# Side-chain edits at the interface of a minibinder and a DUF2384 protein

The site on this DUF2384 domain-containing protein, from Paenibacillus sp. N3.4, posed a problem of mixed chemistry. Aromatic rings, aliphatic side chains and prolines lay among charges of both signs, so a partner had to cover nonpolar surface without stranding polar groups away from water.

Target sequence: MLSYISPELISNKTWNLLNFPSGVFLMNGVEVLAREYKESTWLNYLNYCKIRILSLTNESRNCLDDLEIDTEIKIVLIVRFQSYAREWLHKKVPALDEQKPMELLATESGTKAVKEALLRIPD

Starting design, a helical minibinder of 92 residues: MKLTLEELKEKAKEFLEVLEEYLKNSERLYEEVKEYKEEVKEVKTLLEAKAFIKLIFYKYHSGIPTPSPKLNEKLEEMKEIVKEIKEEEKKQ

A model of the two together, with the target as the first chain:
């Protein structure tokens, strides 16, 4: 290896399959998504959503006002789903192991999984 | 469906092909799918194939409303495969 190549770069090409620890093989969708979550990725997308939400109707911007959930999550939900956001929060989502996003928001790990799931919906 | 190494790898490849087509305008997810298309070639055991199938299912079945008919068909197929994998894991 040249001295400039970090071990992380070398292991990354073969690591995804060879370094699946036995815990990954037993994980459910919530655990997988929570582990993928990165705060920096969320904050970058949130900043985009803070701009985009200004172009939406007052009805859309306010559609989740009655819910006691994190304001950042409301902003992202509204930008992605507008009025459908309320329905998505209460439906069983397959990637979340058929759990409801609203129920997952009660824990830190579930919140990370919901945020990662929102980040994986293409624009 | 029979949960064999060969069948699971074939279903993973089919799903990734559809995902690649559907996600071509989402650069981050498109590049991730291309990486998984290479990684599926390195899946050598049934245990790895089951883990790989569940991983790509969890990362790409975000509950997108009204997906294309082709994508929806593959999402439902993968859902049933993951259900069978999880039922088998409970018996062990």
């Amino acid at each position: 290896m040249l001295s400039y190549i970090s071990p992380e770069l070398i292991s990354n090409k073969t690591w995804n399959l060879l370094n699946f620890p036995s815990g990954v093989f037993l994980m459910n969708g919530v655990e997988v998504l929570a582990r993928e979550y990165k705060e920096s990725t969320w904050l970058n997308y949130l900043n985009y959503c803070k701009i985009r939400i200004l172009s939406l109707t007052n009805e859309s911007r306010n559609c989740l006002d009655d819910l006691e959930i994190d304001t950042e999550i409301k902003i992202v939900l509204i930008v992605r789903f507008q009025s459908y956001a309320r329905e998505w929060l209460h439906k069983k989502v397959p990637a979340l192991d058929e759990q409801k996003p609203m129920e997952l928001l009660a824990t830190e790990s579930g919140t990370k999984a919901v945020k990662e799931a929102l980040l994986r919906i293409p624009d | 469906m029979k949960l064999t190494l060969e069948e699971l790898k074939e279903k993973a490849k089919e799903f990734l092909e559809v995902l690649e087509e559907y996600l071509k305008n989402s650069e981050r997810l498109y590049e991730e799918v291309k990486e998984y298309k290479e990684e599926v070639k390195e899946v050598k055991t049934l245990l790895e194939a089951k883990a790989f199938i569940k991983l790509i299912f969890y990362k790409y079945h975000s509950g997108i409303p009204t997906p294309s008919p082709k994508l929806n068909e593959k999402l439902e197929e993968m859902k049933e495969i993951v259900k069978e994998i999880k039922e088998e894991e409970k018996k062990q």

All structures and effects on binding were computed rather than measured. Each variant was made from the running best, initially the starting design, and compared with it.

## Y60F

In the Y60F variant, predicted target binding was greatly diminished. Binder Tyr60, in helix 3, had only grazed target Arg120, yet without its hydroxyl the binder could not be placed reliably. That marginal contact did not explain the loss.

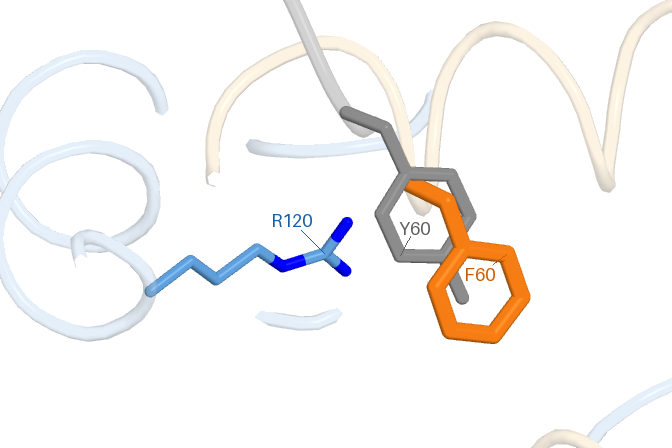
Y60F beside target Arg120, with the old side chain in gray, the new one in orange and the target in blue. Throughout, dashed lines are the polar contacts of just the one model drawn; a bond that most other predictions lack is treated as absent in the text.

## S62Q

Binding after S62Q was predicted to be far worse than that of the running best. Ser62, in the binder loop after helix 3, had hydrogen-bonded through its backbone to target Trp88. Glutamine retained that backbone but gave no dependable complex, perhaps because its longer polar side chain suited the nonpolar surroundings poorly.

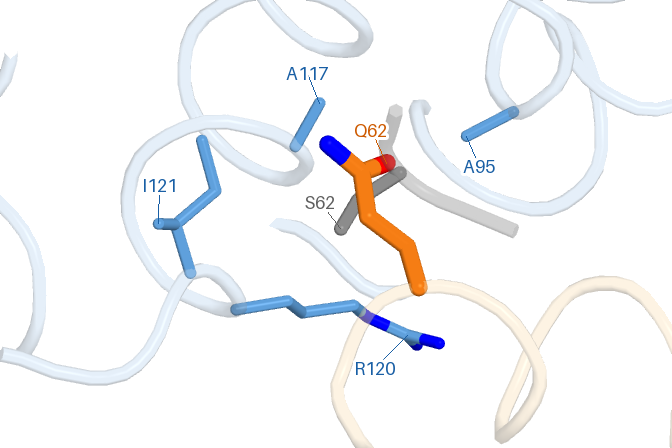
S62Q with target Ala95, Ala117, Arg120 and Ile121.

## S62F

Adding S62F was expected to make binding tighter. Binder Phe62 kept the bond to target Trp88 and nestled among Leu33, Ala95, Ala117, Arg120 and Ile121. Elsewhere, gains included binder Tyr22 meeting target Pro122, while binder Arg28 lost its hydrogen bond to target Leu119 and binder Pro65 left target Phe81 and Tyr84. Burial of nonpolar surface plausibly outweighed these losses, and the variant became the running best.

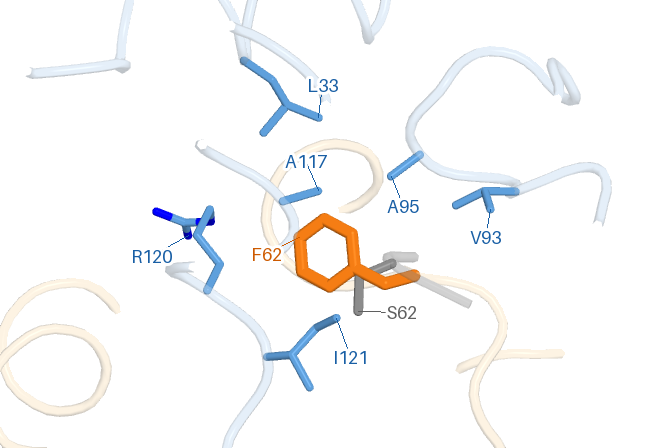
S62F among target Leu33, Val93, Ala95, Ala117, Arg120 and Ile121.

## Y60F in the S62F background

With Y60F now added to S62F, predicted target binding was enhanced. Binder Phe60, like the tyrosine, only brushed target Arg120. However, binder Arg28 regained its bond to the target Leu119 backbone, and binder Leu29 and Pro65 met target Pro122 and Tyr84, respectively. Binder Phe52 and Ile64 lost contact with target Trp15 and Trp88.

The same edit thus had opposite effects in different backgrounds, possibly because Phe62 changed how this segment sat against the target. Y60F/S62F was carried forward.

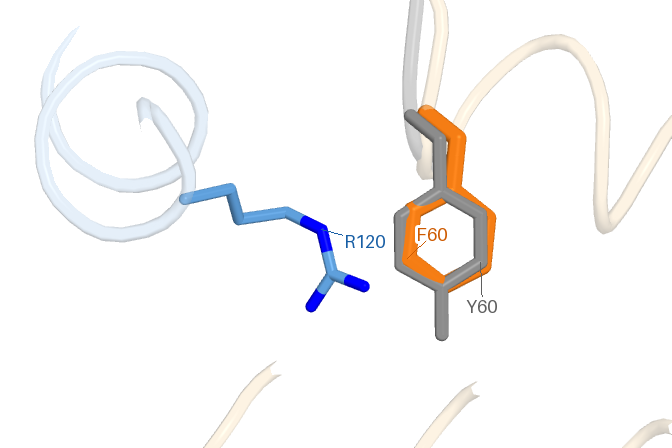
Y60F beside target Arg120.

## I64V

Modelled binding after I64V was worse than that of the running best. Valine in this binder loop still touched target Phe81 and Ile121, but the binder shifted and its Leu29 lost target Pro122. Keeping those loop contacts with a side chain one carbon smaller may have cost packing elsewhere.

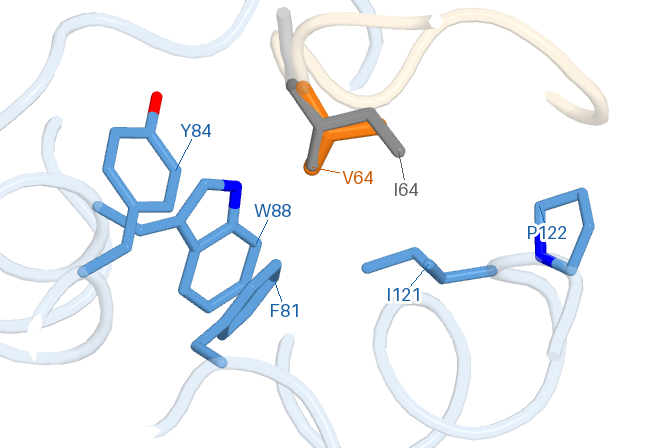
I64V with target Phe81, Tyr84, Trp88, Ile121 and Pro122.

## Y58T

Introducing Y58T was predicted to make binding much weaker. Binder Tyr58, in helix 3, had lain across target Asn28, Gly29, Val32 and Ala95. With threonine, no reliable arrangement emerged; its short, branched side chain probably could not span the surface that the ring had covered.

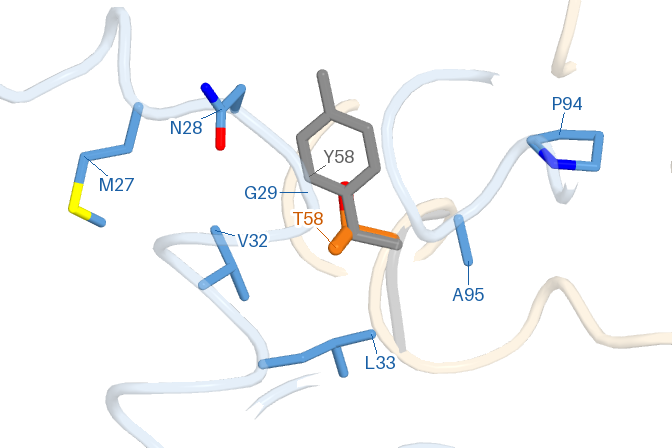
Y58T laid onto the earlier design's pose, with target Asn28, Gly29, Val32 and Ala95.

## F60D

The F60D variant showed sharply diminished binding in the prediction. Although binder Phe60 had made scant contact with target Arg120, aspartate left the binding mode uncertain. Lost contacts therefore explained little, and the cost may instead have come from placing a charge near nonpolar residues.

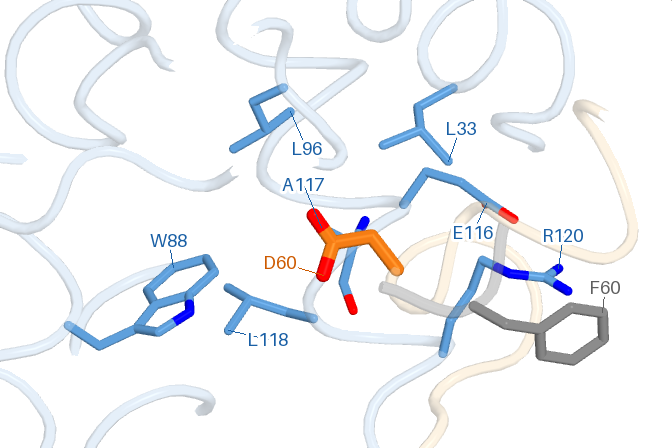
F60D superimposed on the earlier design's pose, with target Leu33, Trp88, Glu116 and Arg120.

## Y58R

Computed binding after Y58R was far worse than that of the running best. The fit of binder Tyr58 against target Asn28, Gly29, Val32 and Ala95 gave way to an ill-defined complex. Arginine offered length but was flexible and charged, so this result and that for threonine suggested a preference for a broad, neutral ring.

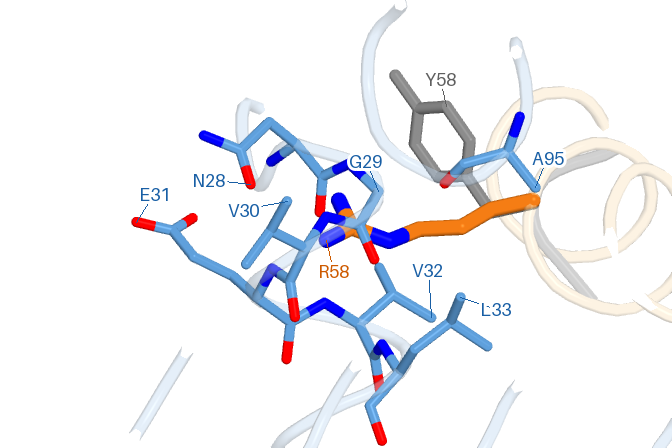
Y58R laid onto the earlier design's pose, with target Asn28, Gly29, Glu31, Val32 and Ala95.

## E32Q

Adding E32Q was expected to weaken binding greatly. Binder Glu32, in helix 2, had formed a salt bridge with target Arg120, and the glutamine variant could not be positioned with confidence. Because the two side chains are nearly the same size, the negative charge was the likely requirement.

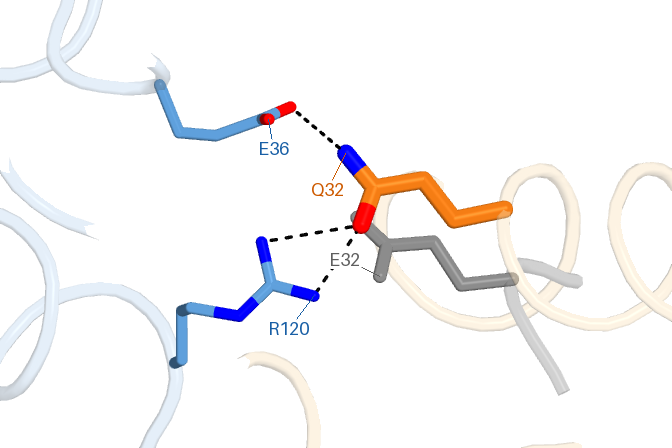
E32Q with target Glu36 and Arg120.

## Y36D

In the Y36D variant, modelled target binding fell steeply. Binder Tyr36 had only skimmed target Thr14, so its contacts did not account for the lack of a reliable complex. Aspartate, a poor helix former, may have unsettled the binder's helix 2.

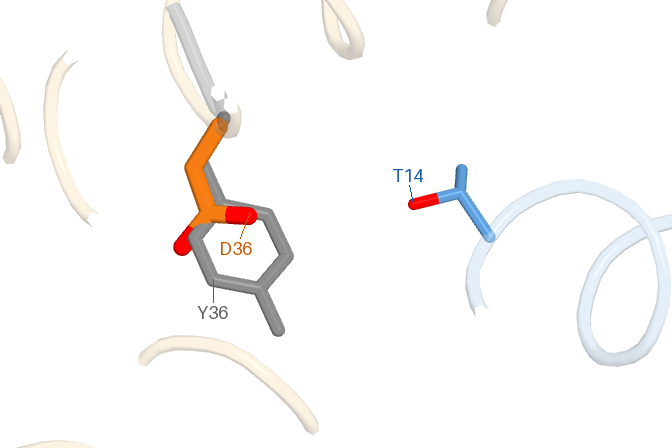
Y36D superimposed on the earlier design's pose, beside target Thr14.

## K54Y

Binding after K54Y was predicted to be much worse than that of the running best. Binder Lys54, in helix 3, had hydrogen-bonded to the backbone of target Phe25. Tyrosine instead rested against target Val24 and Phe25 and bonded to the Met27 backbone, while binder Lys50 and Leu55 also gained contacts.

However, binder Phe57 lost target Pro94, and binder Tyr58 lost target Asn28 and Ala95. The new contacts apparently came at the expense of more valuable ones along the helix.

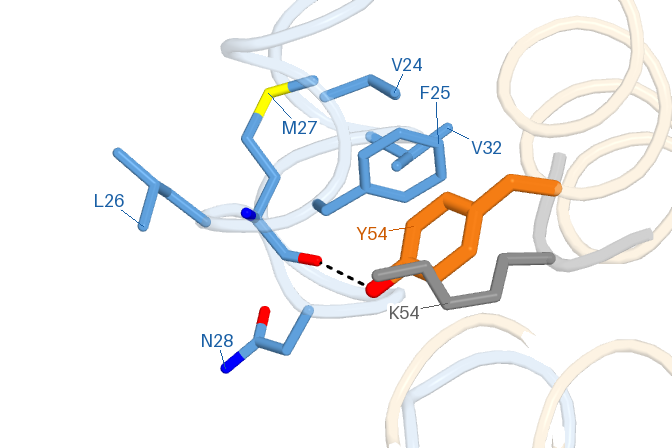
K54Y with target Val24, Phe25, Met27 and Asn28.

## K59D

Introducing K59D was expected to make binding far weaker. Binder Lys59, in helix 3, had formed a salt bridge with target Glu36 and a backbone hydrogen bond to target Arg120, despite the nearby positive charges of Arg120 and Lys13. Aspartate yielded no trustworthy complex. Shorter reach and repulsion from target Glu36 probably outweighed any attraction to those basic residues.

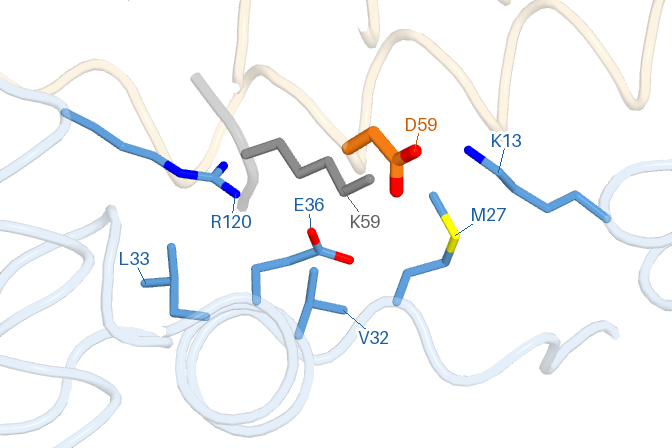
K59D with target Lys13, Val32, Glu36 and Arg120.

## H61L

For the H61L variant, computed target binding was greatly diminished. His61 in the binder loop had leaned against target Pro94, whereas leucine left the placement unresolved. Flat aromatic rings often pair well with proline, and a branched aliphatic group may have been a poor substitute.

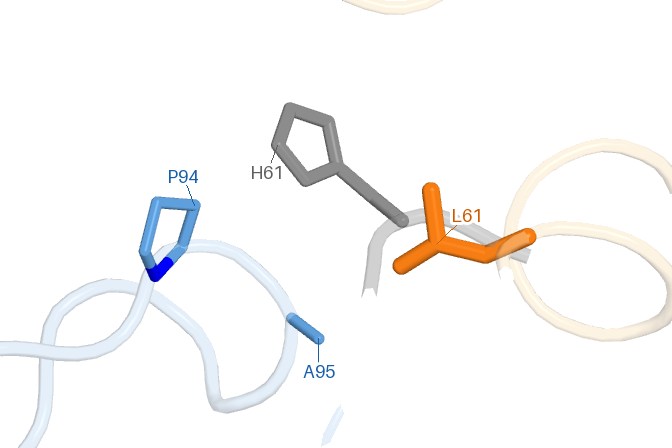
H61L beside target Pro94 and Ala95.

## L55H

Predicted binding after L55H was far below that of the running best. Binder Leu55, in helix 3, had made a hydrophobic contact with target Leu17. Histidine gave no convincing binding mode, plausibly because its polar ring was costly to bury there.

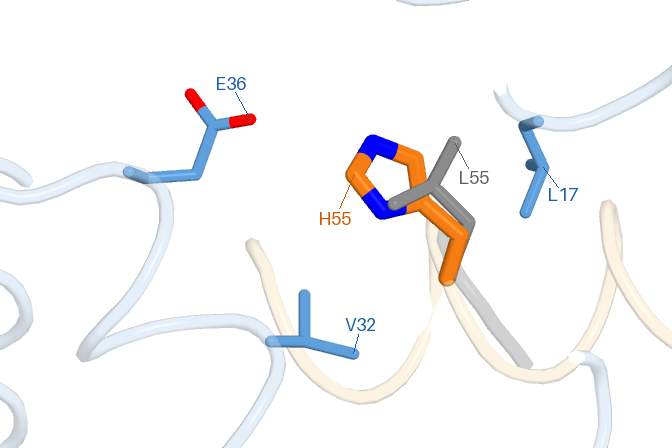
L55H laid onto the earlier design's pose, with target Leu17, Val32 and Glu36.

## L23E

Adding L23E was predicted to weaken binding severely. Binder Leu23, in helix 1, had covered target Pro122, and with glutamate the complex became uncertain. The proline ring presumably offered nothing to repay the removal of water from a carboxylate.

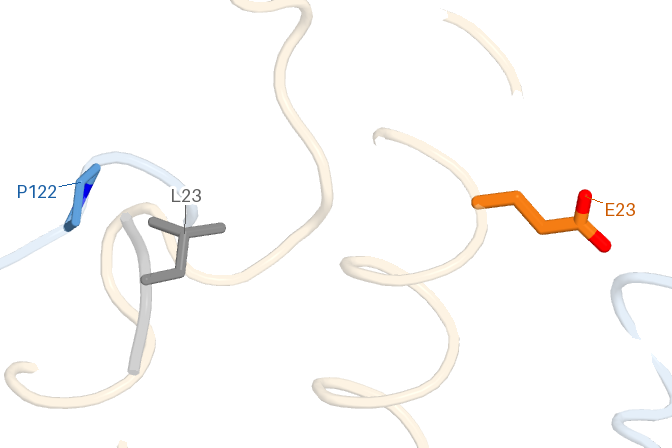
L23E beside target Pro122.

## F62P

In the F62P variant, predicted target binding was enhanced. Binder Phe62 had contacted target Arg120, Ile121 and Pro122 and bonded to Trp88, whereas proline only lightly touched Ile121 and Pro122. Binder Arg28, Leu29 and Ile64 also lost their respective contacts with target Leu119, Pro122 and Ile121.

These changes did not explain the gain. Proline restricts the backbone and may have held the loop in a suitable shape while remaining nonpolar. This variant replaced Y60F/S62F as the running best.

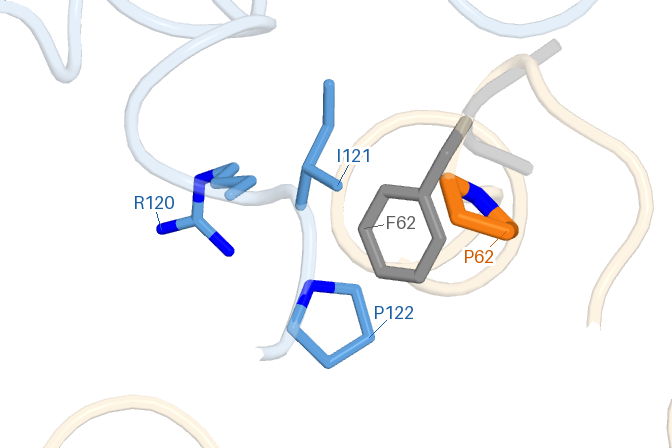
F62P with target Arg120, Ile121 and Pro122.

## Y60F/S62P and the preferences of the site

The best design overall differed from the start by Y60F/S62P. Its predicted binding was far better, and its interface was modelled with confidence.

Final sequence: MKLTLEELKEKAKEFLEVLEEYLKNSERLYEEVKEYKEEVKEVKTLLEAKAFIKLIFYKFHPGIPTPSPKLNEKLEEMKEIVKEIKEEEKKQ

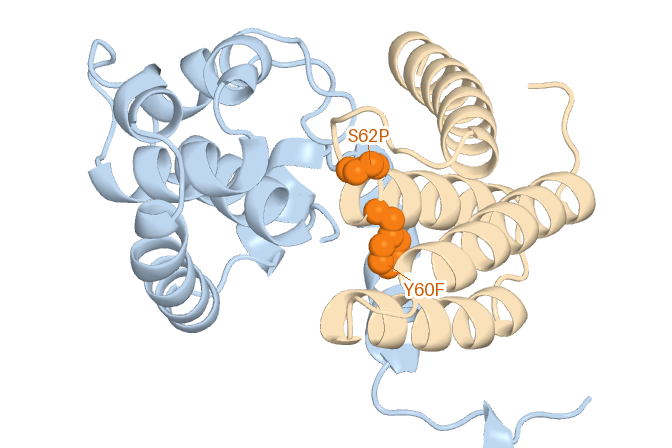
The final complex, with the target in pale blue, the binder in pale orange and the side chains changed by Y60F/S62P as orange spheres.

The predictions favored an interface built around binder helix 3, with Lys54 bonding to the target backbone, nonpolar Leu55 against target Phe20, aromatic Tyr58 across target Gly29 and Val32, and positive Lys59 paired with target Glu36. Around it, they favored negative Glu32 opposite target Arg120, nonpolar Leu23 on target Pro122, the His61 ring on target Pro94, and isoleucine over valine at position 64 beside target Phe81.

At binder position 62, proline or phenylalanine was preferred to serine or glutamine, and bulk was not required. Phenylalanine at position 60 helped only after Ser62 had been replaced. The predictions argued against neutralizing or reversing the tested salt bridges, putting polar groups on nonpolar patches, replacing even lightly contacting aromatics with aspartate, and gaining local contacts at the expense of those made by binder Phe57 and Tyr58.